User: How can an antibody grip a surface that mixes exposed strands, hydrophobic patches and charged side chains? My target is MLP-like protein 328 (MLP328) from Arabidopsis thaliana.

Target: MATSGTYVTEVPLKGSAEKHYKRWRSENHLFPDAIGHHIQGVTIHDGEWDSHGAIKIWNYTCDGKPEVFKERREIDDENMAVTFRGLEGHVMEQLKVYDVIFQFIQKSPDDIICKITMIWEKQNDDMPEPSNYMKFVKSLAADMDDHVLKA

Starting Fv: VH: EVQLVQSGAEVKKPGSSVKVSCKASGGTFSDYAIGWVRQAPGQGLEWMGGIIPIFGTTDYAQKFQGRVTITADESTTTAYMELSGLTSDDTAVYYCARDSRWLSYGMDVWGQGTTVTVSS VL: EIVLTQSPDFQSVTPKEKVTITCRASQSIGSNLHWYQQKPDQPPKLLIKYASQSISGVPSRFSGSGSGTDFTLTINGLEAEDAGTYYCHQSYSLPYTFGPGTKVDIK

Structure prediction before any mutation:
């Protein structure tokens, strides 16, 4: 029997929720320069870099292994949230559902949180839960923090 | 050490198709993408499309949509590019190249090229 | 589709001098820009990836710089074997595109 679940975590960040949101929403081409040990490339496959429904391809290293991921994004400007819906990639061999929501919430003038929600369903019961991917995306948000402040 | 070896030169008539092979040796397909780039005589480089062999995922330049088909066979470690509806404008050297980190990392290993001549 | 332009089209350069080649993108592409060398009757060879990252086995006289729309390849101390055509290549957005090339000859 296939198993599914939802992981939620919060990452404390500094500065402006709007600037952090813009980075994740519209400026993914800056990721290789900022956090190149995690993200080695991002390419737009369809649409524009800042458009709802755009499709992007990510080249990244997770647990020392290079991987590829193709996602369609959904943009929710009212809540400063962007959803990456999994289409193809190494993770999709393990999961038939993999959706990751990054929401940026201003807590005070200089303090924000990034709320990360990962909705997942295994391809089959033999597959591991995606706890390593949650650890990975959490580290992306944390490591991007300094680079958004400097921009 | 990965090498890419391409099939030999071809002479084709207008309206026909050509299928160029690209065999990877010294490694496996599991770690990279294969892109296809052509170069008309005296001209620059033109990206046609690519494939991630272990997933079969393909992407094509809009100019070649509907005319190009890129495939891969993991069991023989061979990628293929087929171009249909040939015209004299398709006369070029066709290269396959490896992108070691899937399509957006730069192409670090190139095949020797395959000359395709389209003449009546 | 992103258009890349290169300057100059052609350079004839005395050995040991500095060569500078520029590439300009029609829109910002971050650092998603790569440089290749192509010698006559040979396939291209990757020299620089991601604007400025070195490639193992490429001589240190080759370096790259820039981000956004303006990029530079520098050959610091040209050698005879460096004659050929140099291309920039963007991997920011499909379709990937190349610049038109810059031919470098030795005087």
């Amino acid at each position: 029997m296939a198993t599914s679940g939802t992981y939620v975590t919060e990452v404390p960040l500094k500065g402006s929720a709007e600037k952090h949101y813009k980075r994740w929403r519209s400026e993914n081409h800056l990721f290789p320069d900022a956090i190149g040990h995690h993200i080695q490339g991002v390419t737009i496959h369809d649409g524009e870099w800042d458009s709802h429904g755009a499709i992007k391809i990510w080249n990244y290293t997770c647990d020392g292994k290079p991987e590829v991921f193709k996602e369609r994004r959904e943009i929710d400007d009212e809540n400063m949230a962007v959803t990456f819906r999994g289409l193809e990639g190494h993770v999709m061999e393990q999961l038939k559902v993999y959706d990751v929501i990054f929401q940026f919430i201003q807590k005070s003038p200089d303090d924000i949180i990034c709320k990360i929600t990962m909705i997942w369903e295994k391809q089959n019961d033999d597959m591991p839960e995606p706890s390593n991917y949650m650890k990975f995306v959490k580290s992306l948000a944390a490591d991007m923090d300094d680079h958004v402040l400097k921009a | 050490e990965v090498q890419l070896v391409q099939s030999g030169a071809e002479v084709k008539k207008p309206g026909s198709s050509v299928k160029v092979s690209c065999k990877a040796s010294g490694g496996t397909f599991s770690d990279y993408a294969i892109g296809w780039v052509r170069q008309a005589p005296g001209q620059g480089l033109e990206w046609m499309g690519g494939i991630i062999p272990i997933f079969g995922t393909t992407d094509y330049a809009q100019k070649f949509q509907g005319r190009v088909t890129i495939t891969a066979d993991e069991s023989t470690t061979t990628a293929y590019m087929e171009l249909s509806g040939l015209t004299s404008d398709d006369t070029a050297v066709y290269y396959c190249a490896r992108d070691s980190r899937w399509l957006s990392y730069g192409m670090d290993v190139w095949g020797q090229g395959t000359t395709v001549t389209v003449s009546s | 589709e992103i258009v890349l332009t290169q300057s100059p089209d052609f350079q004839s350069v005395t050995p040991k001098e500095k060569v500078t080649i520029t590439c300009r993108a029609s829109q910002s592409i971050g650092s998603n820009l790569h440089w290749y060398q192509q010698k006559p009757d040979q396939p291209p060879k990757l020299l620089i990836k991601y604007a400025s990252q070195s490639i193992s086995g490429v001589p240190s006289r080759f370096s790259g710089s820039g981000s956004g729309t303006d990029f530079t390849l520098t050959i610091n101390g040209l050698e005879a074997e460096d004659a050929g055509t140099y291309y920039c290549h963007q991997s920011y957005s499909l379709p990937y595109t190349f610049g038109p090339g810059t031919k470098v000859d030795i005087k």

Reply: It must cover nonpolar surface while replacing the water around any polar groups it buries. All structures and binding outcomes here are computed, not measured. H: and L: mark the antibody's heavy and light chains, target residues have no prefix, and numbering is sequential along each chain. The template, meaning the best design so far, is initially your Fv, which has no reliably predicted placement.

User: What's the binding outcome of H:Arg101→Gly/H:Ser104→Thr?

Reply: No meaningful predicted shift. Removing a charge and adding a methyl group in CDR-H3 leaves an equally poor design, with no dependable contacts to interpret.

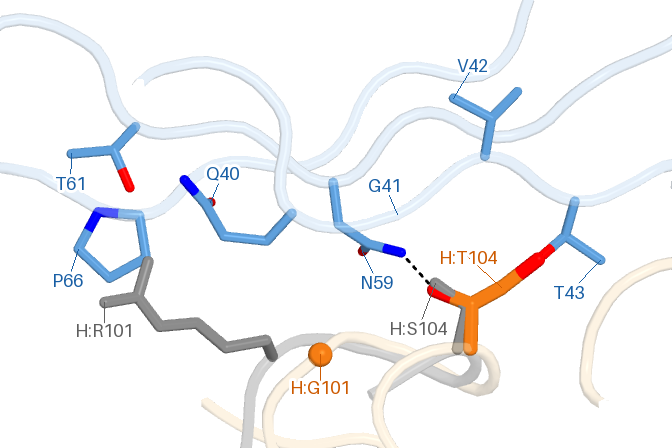
H:Arg101→Gly/H:Ser104→Thr with Gln40, Thr43 and Asn59, showing old side chains in gray, new ones in orange and target residues in blue. Dashes in these pictures mark polar contacts in a single prediction; the text follows the consensus of the predictions, so the two can differ.

User: I need a binder at least as good as the template. Does H:Phe55→Tyr/L:Tyr92→Trp clear that bar?

Reply: Yes, but it only matches the template's poor prediction. These CDR-H2 and CDR-L3 positions stay aromatic, and the placement stays uncertain.

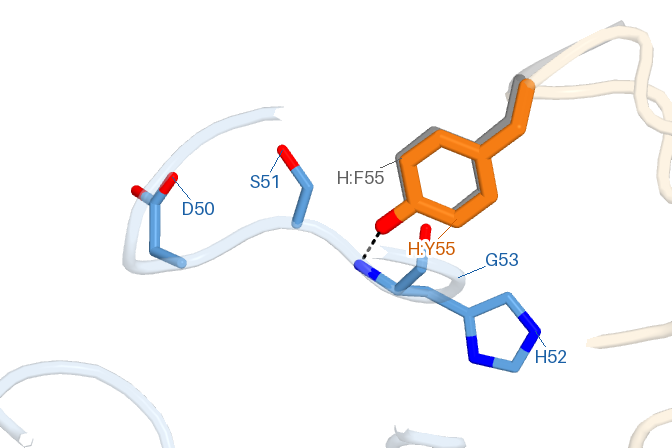
H:Phe55→Tyr with Asp50, Ser51 and His52, the old binder laid onto the new pose.

User: Is H:Ser30→Arg/H:Trp102→Gly favourable?

Reply: It is predicted to be neutral. CDR-H1 gains a charge and CDR-H3 loses a large ring, without a trustworthy complex emerging. The starting Fv remains the template.

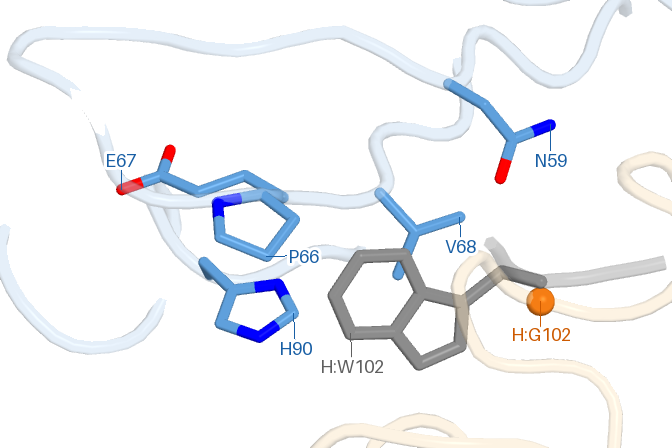
H:Trp102→Gly with Asn59, Pro66, Val68 and His90.

User: Is it correct that H:Arg101→Tyr/L:Tyr92→Ser/L:Ser93→Arg outperforms the template?

Reply: Correct, as modelled. CDR-H3 trades a charge for a ring, while CDR-L3 loses a ring and gains a charge. The geometry is still too uncertain to explain the gain, and no single substitution can take credit. All three carry forward.

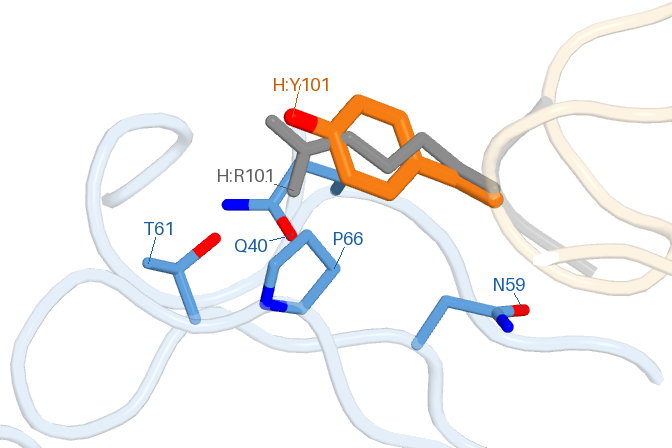
H:Arg101→Tyr with Gln40, Asn59, Thr61 and Pro66.

User: True or false: H:Leu103→Trp/L:Gly30→Ser weakens binding.

Reply: False; predicted binding is about the same. The tryptophan rests against Ile57, and the CDR-L1 serine meets His29 and hydrogen-bonds to its backbone. These contacts bring no clear advantage, so the template stays.

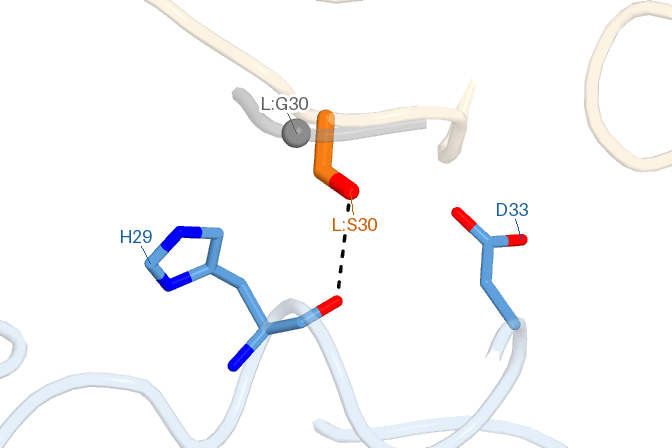
L:Gly30→Ser with His29 and Asp33.

User: Any binding benefit from H:Trp102→Gly/L:Asn32→Tyr/L:Arg93→Ser?

Reply: None; it's a predicted liability. Three loops change together, and without a reliable structure the loss cannot be assigned to any one.

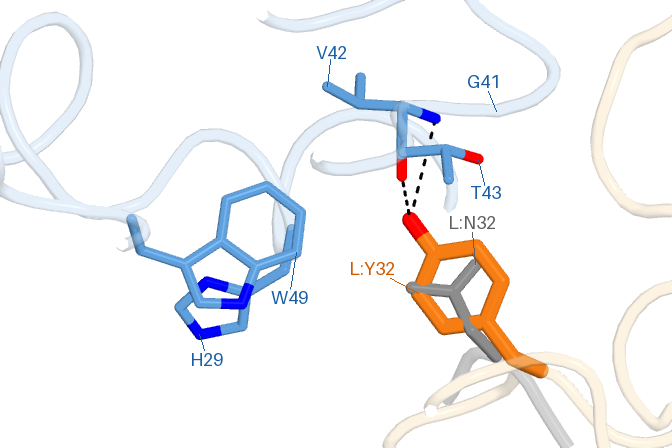
L:Asn32→Tyr with His29, Val42, Thr43 and Trp49.

User: What's the outcome of H:Leu103→Trp/L:Asn32→Tyr?

Reply: A reduction in predicted binding. Both side chains grow, but their contacts are unresolved. H:Trp103 is tolerated alongside L:Ser30, which casts suspicion on the tyrosine.

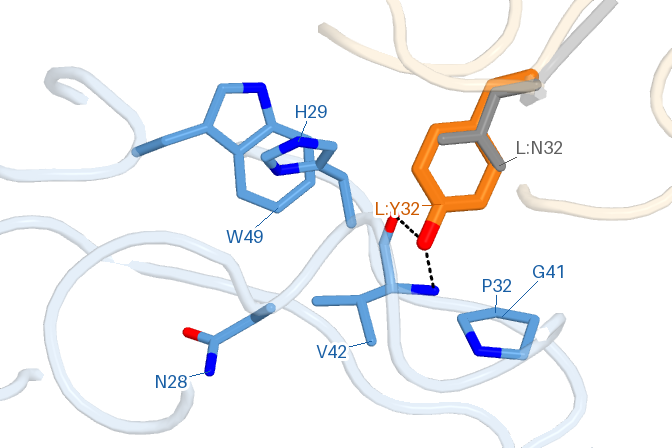
L:Asn32→Tyr with Asn28, His29, Pro32 and Trp49.

User: Does L:Asn32→Tyr alone at least match the template?

Reply: No, it is predicted to fall short. This isolates the CDR-L1 tyrosine as harmful in this template, though no dependable contacts show why.

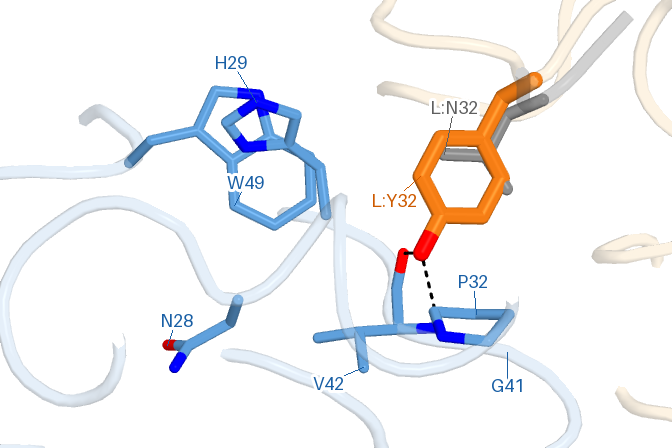
L:Asn32→Tyr with His29, Gly41, Val42 and Trp49.

User: Could you say whether H:Tyr105→Leu is favourable?

Reply: Yes, the prediction is favourable. The antibody now has a credible placement, with this CDR-H3 leucine against Gln40. A smaller, nonaromatic side chain may fit more easily beside that strand. This variant becomes the template.

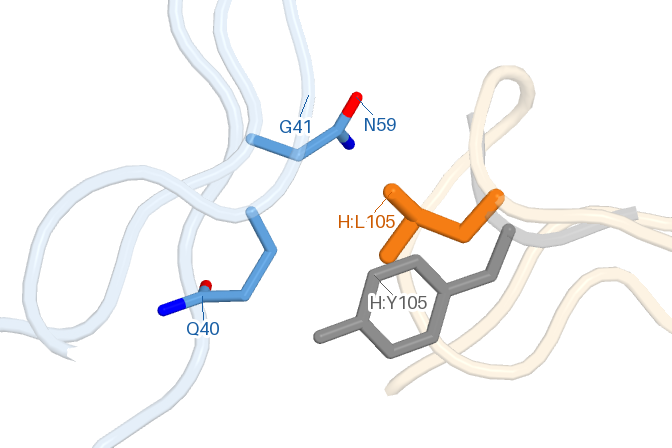
H:Tyr105→Leu with Gln40, Gly41 and Asn59.

User: Does L:Gly30→Ser/L:Ser31→Arg outperform that template?

Reply: It does, by prediction. L:Ser30 sits against His29, which glycine only grazes, and L:Arg31 replaces serine's hydrogen bond to Asp33 with a salt bridge. Charge pairing plausibly helps, although the two effects are not separated. Both substitutions are kept.

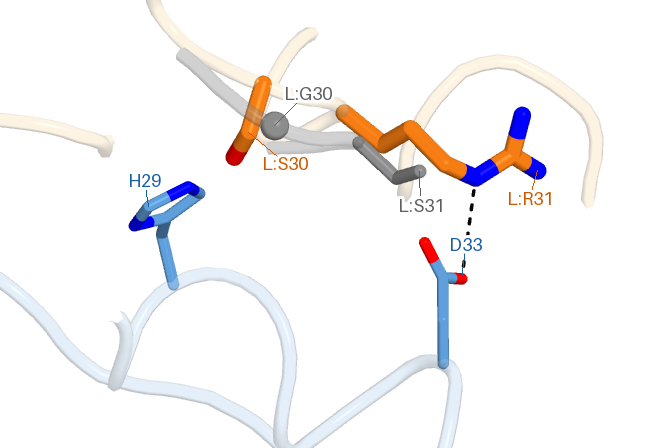
L:Gly30→Ser/L:Ser31→Arg with His29 and Asp33.

User: True or false: with H:Leu103→Trp alone, the antibody binds less well.

Reply: False; it is expected to bind about as well. Leucine only brushes Thr43, whereas tryptophan makes a backbone hydrogen bond to it and leans on Ile57. Elsewhere, H:Ile54 gains contact with His90, but the H:Ser104 hydrogen bond to Asn59 disappears, as does packing of H:Thr57 against Glu88 and L:Tyr50 against Pro32. Gains and losses seem to cancel, and leucine stays.

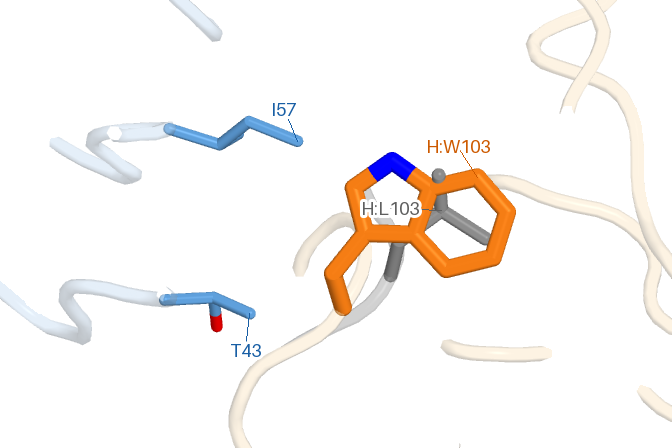
H:Leu103→Trp with Thr43 and Ile57.

User: Any benefit from L:Arg93→Leu?

Reply: None; the predicted loss is large. This CDR-L3 arginine lies against Ile44, hydrogen-bonds to the Gly47 backbone and forms a salt bridge with Glu48. Leucine's side chain can make neither polar interaction, which may explain why the variant has no reliable placement. Arginine stays.

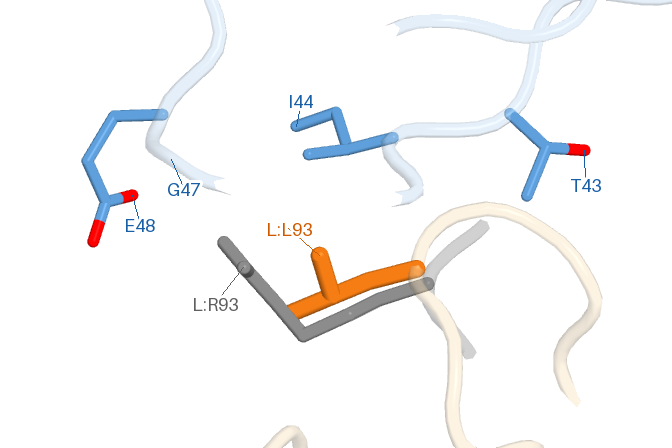
L:Arg93→Leu with Ile44, Gly47 and Glu48.

User: What does H:Ser30→Arg alone do to binding?

Reply: It gives a predicted improvement. Serine scarcely reaches His90, while the longer, positive arginine forms a salt bridge with Glu93 on a helix. CDR-H2 also adjusts: H:Ile54 gains Gly89 and His90, and H:Phe55 trades His90 and Glu93 for Lys70. The earlier neutral result with H:Trp102→Gly suggests that the benefit depends on the surrounding sequence. H:Arg30 joins the template.

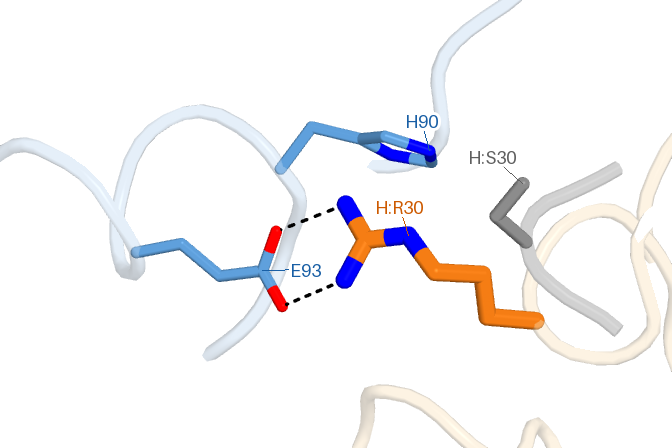
H:Ser30→Arg with His90 and Glu93.

User: Is H:Trp102→Gly/H:Leu103→Trp/L:Asn32→Tyr at least as good as the template?

Reply: Yes, it is a predicted match. H:Gly102 keeps the backbone hydrogen bond to Asn59 but loses the ring's packing against Pro66, Glu67, Val68 and His90. H:Trp103 adds a backbone hydrogen bond to Thr43. Where asparagine only skims Val42, L:Tyr32 nestles against His29, Val42 and Trp49 and hydrogen-bonds to the Val42 backbone.

Elsewhere, contacts form with His90 and Phe69, while others with Glu88, Lys70 and His45 are lost. The new interactions may offset the losses, so the tyrosine's cost could depend on context. The template is unchanged.

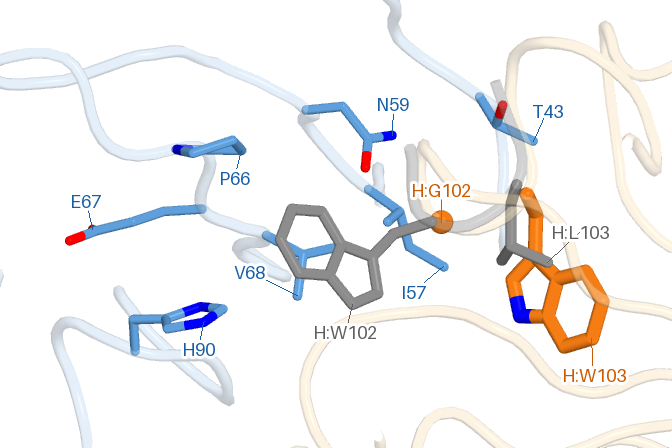
H:Trp102→Gly/H:Leu103→Trp with Thr43, Ile57, Asn59, Pro66 and Val68.

User: Is H:Phe55→Asn/L:Ser30→Gln/L:Arg31→His a favourable change?

Reply: No, it is predicted to be strongly unfavourable. H:Phe55 covers Ile57, Val68, Lys70, Glu88 and Gly89, whereas the small, polar asparagine contacts only Glu88, with a hydrogen bond. Its neighbours lose packing against Gly89 and hydrogen bonds to Glu88 and Lys70. L:His31 still touches and hydrogen-bonds to Asp33, but the salt bridge is gone.

L:Gln30 packing against His29 and Trp49, and a new H:Asp31 hydrogen bond to His90, do not compensate. Lost aromatic coverage and charge pairing are plausible causes, though neither is isolated.

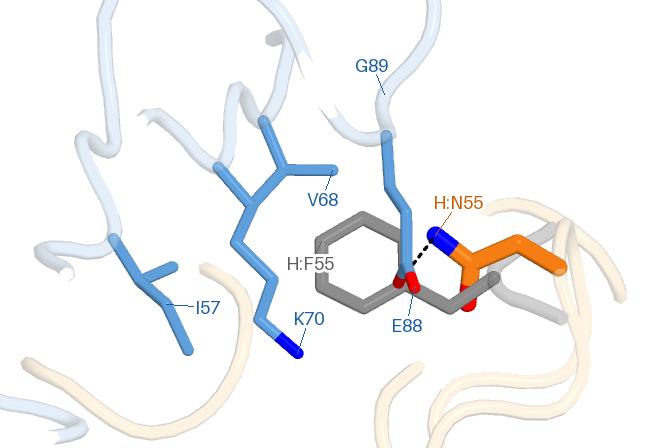
H:Phe55→Asn with Ile57, Val68, Lys70, Glu88 and Gly89.

User: Which design is best overall?

Reply: The template carrying H:Ser30→Arg/H:Arg101→Tyr/H:Tyr105→Leu/L:Gly30→Ser/L:Ser31→Arg/L:Tyr92→Ser/L:Ser93→Arg. It is predicted to bind far better than the start, with moderate confidence in its interface.

Sequence: VH: EVQLVQSGAEVKKPGSSVKVSCKASGGTFRDYAIGWVRQAPGQGLEWMGGIIPIFGTTDYAQKFQGRVTITADESTTTAYMELSGLTSDDTAVYYCARDSYWLSLGMDVWGQGTTVTVSS VL: EIVLTQSPDFQSVTPKEKVTITCRASQSISRNLHWYQQKPDQPPKLLIKYASQSISGVPSRFSGSGSGTDFTLTINGLEAEDAGTYYCHQSSRLPYTFGPGTKVDIK

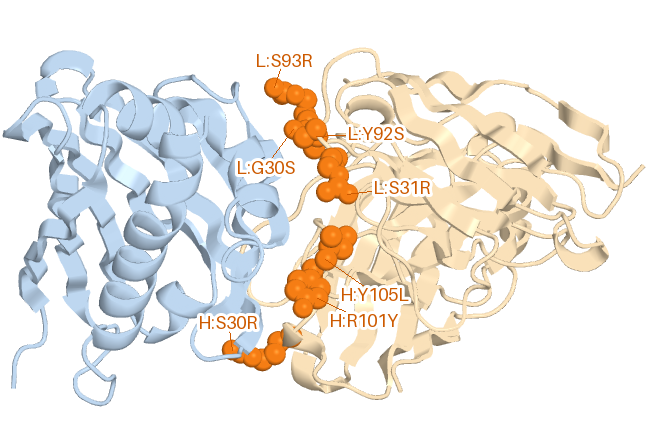
The final complex, with the target pale blue, the binder pale orange and side chains that differ from the start as orange spheres.

User: What does this target want from a binder?

Reply: The predictions favour long, positive side chains facing its acidic residues: H:Arg30 at Glu93, L:Arg31 at Asp33 and L:Arg93 at Glu48. They also favour hydrophobic cover around Val68, supplied by H:Ile52, H:Ile54, H:Phe55 and H:Trp102, and leucine over tyrosine at H:105. Hydrogen bonds complete the modelled interface, notably from CDR-H2 to Glu88, CDR-H3 to Asn59, and the CDR-L3 backbone to Thr43 and Ile44.

They argue against leucine at L:93, losing the H:55 ring together with the L:31 charge, and introducing L:Tyr32 alone. Extra bulk at H:103 adds local contacts but no predicted benefit, so judge each substitution across the whole interface.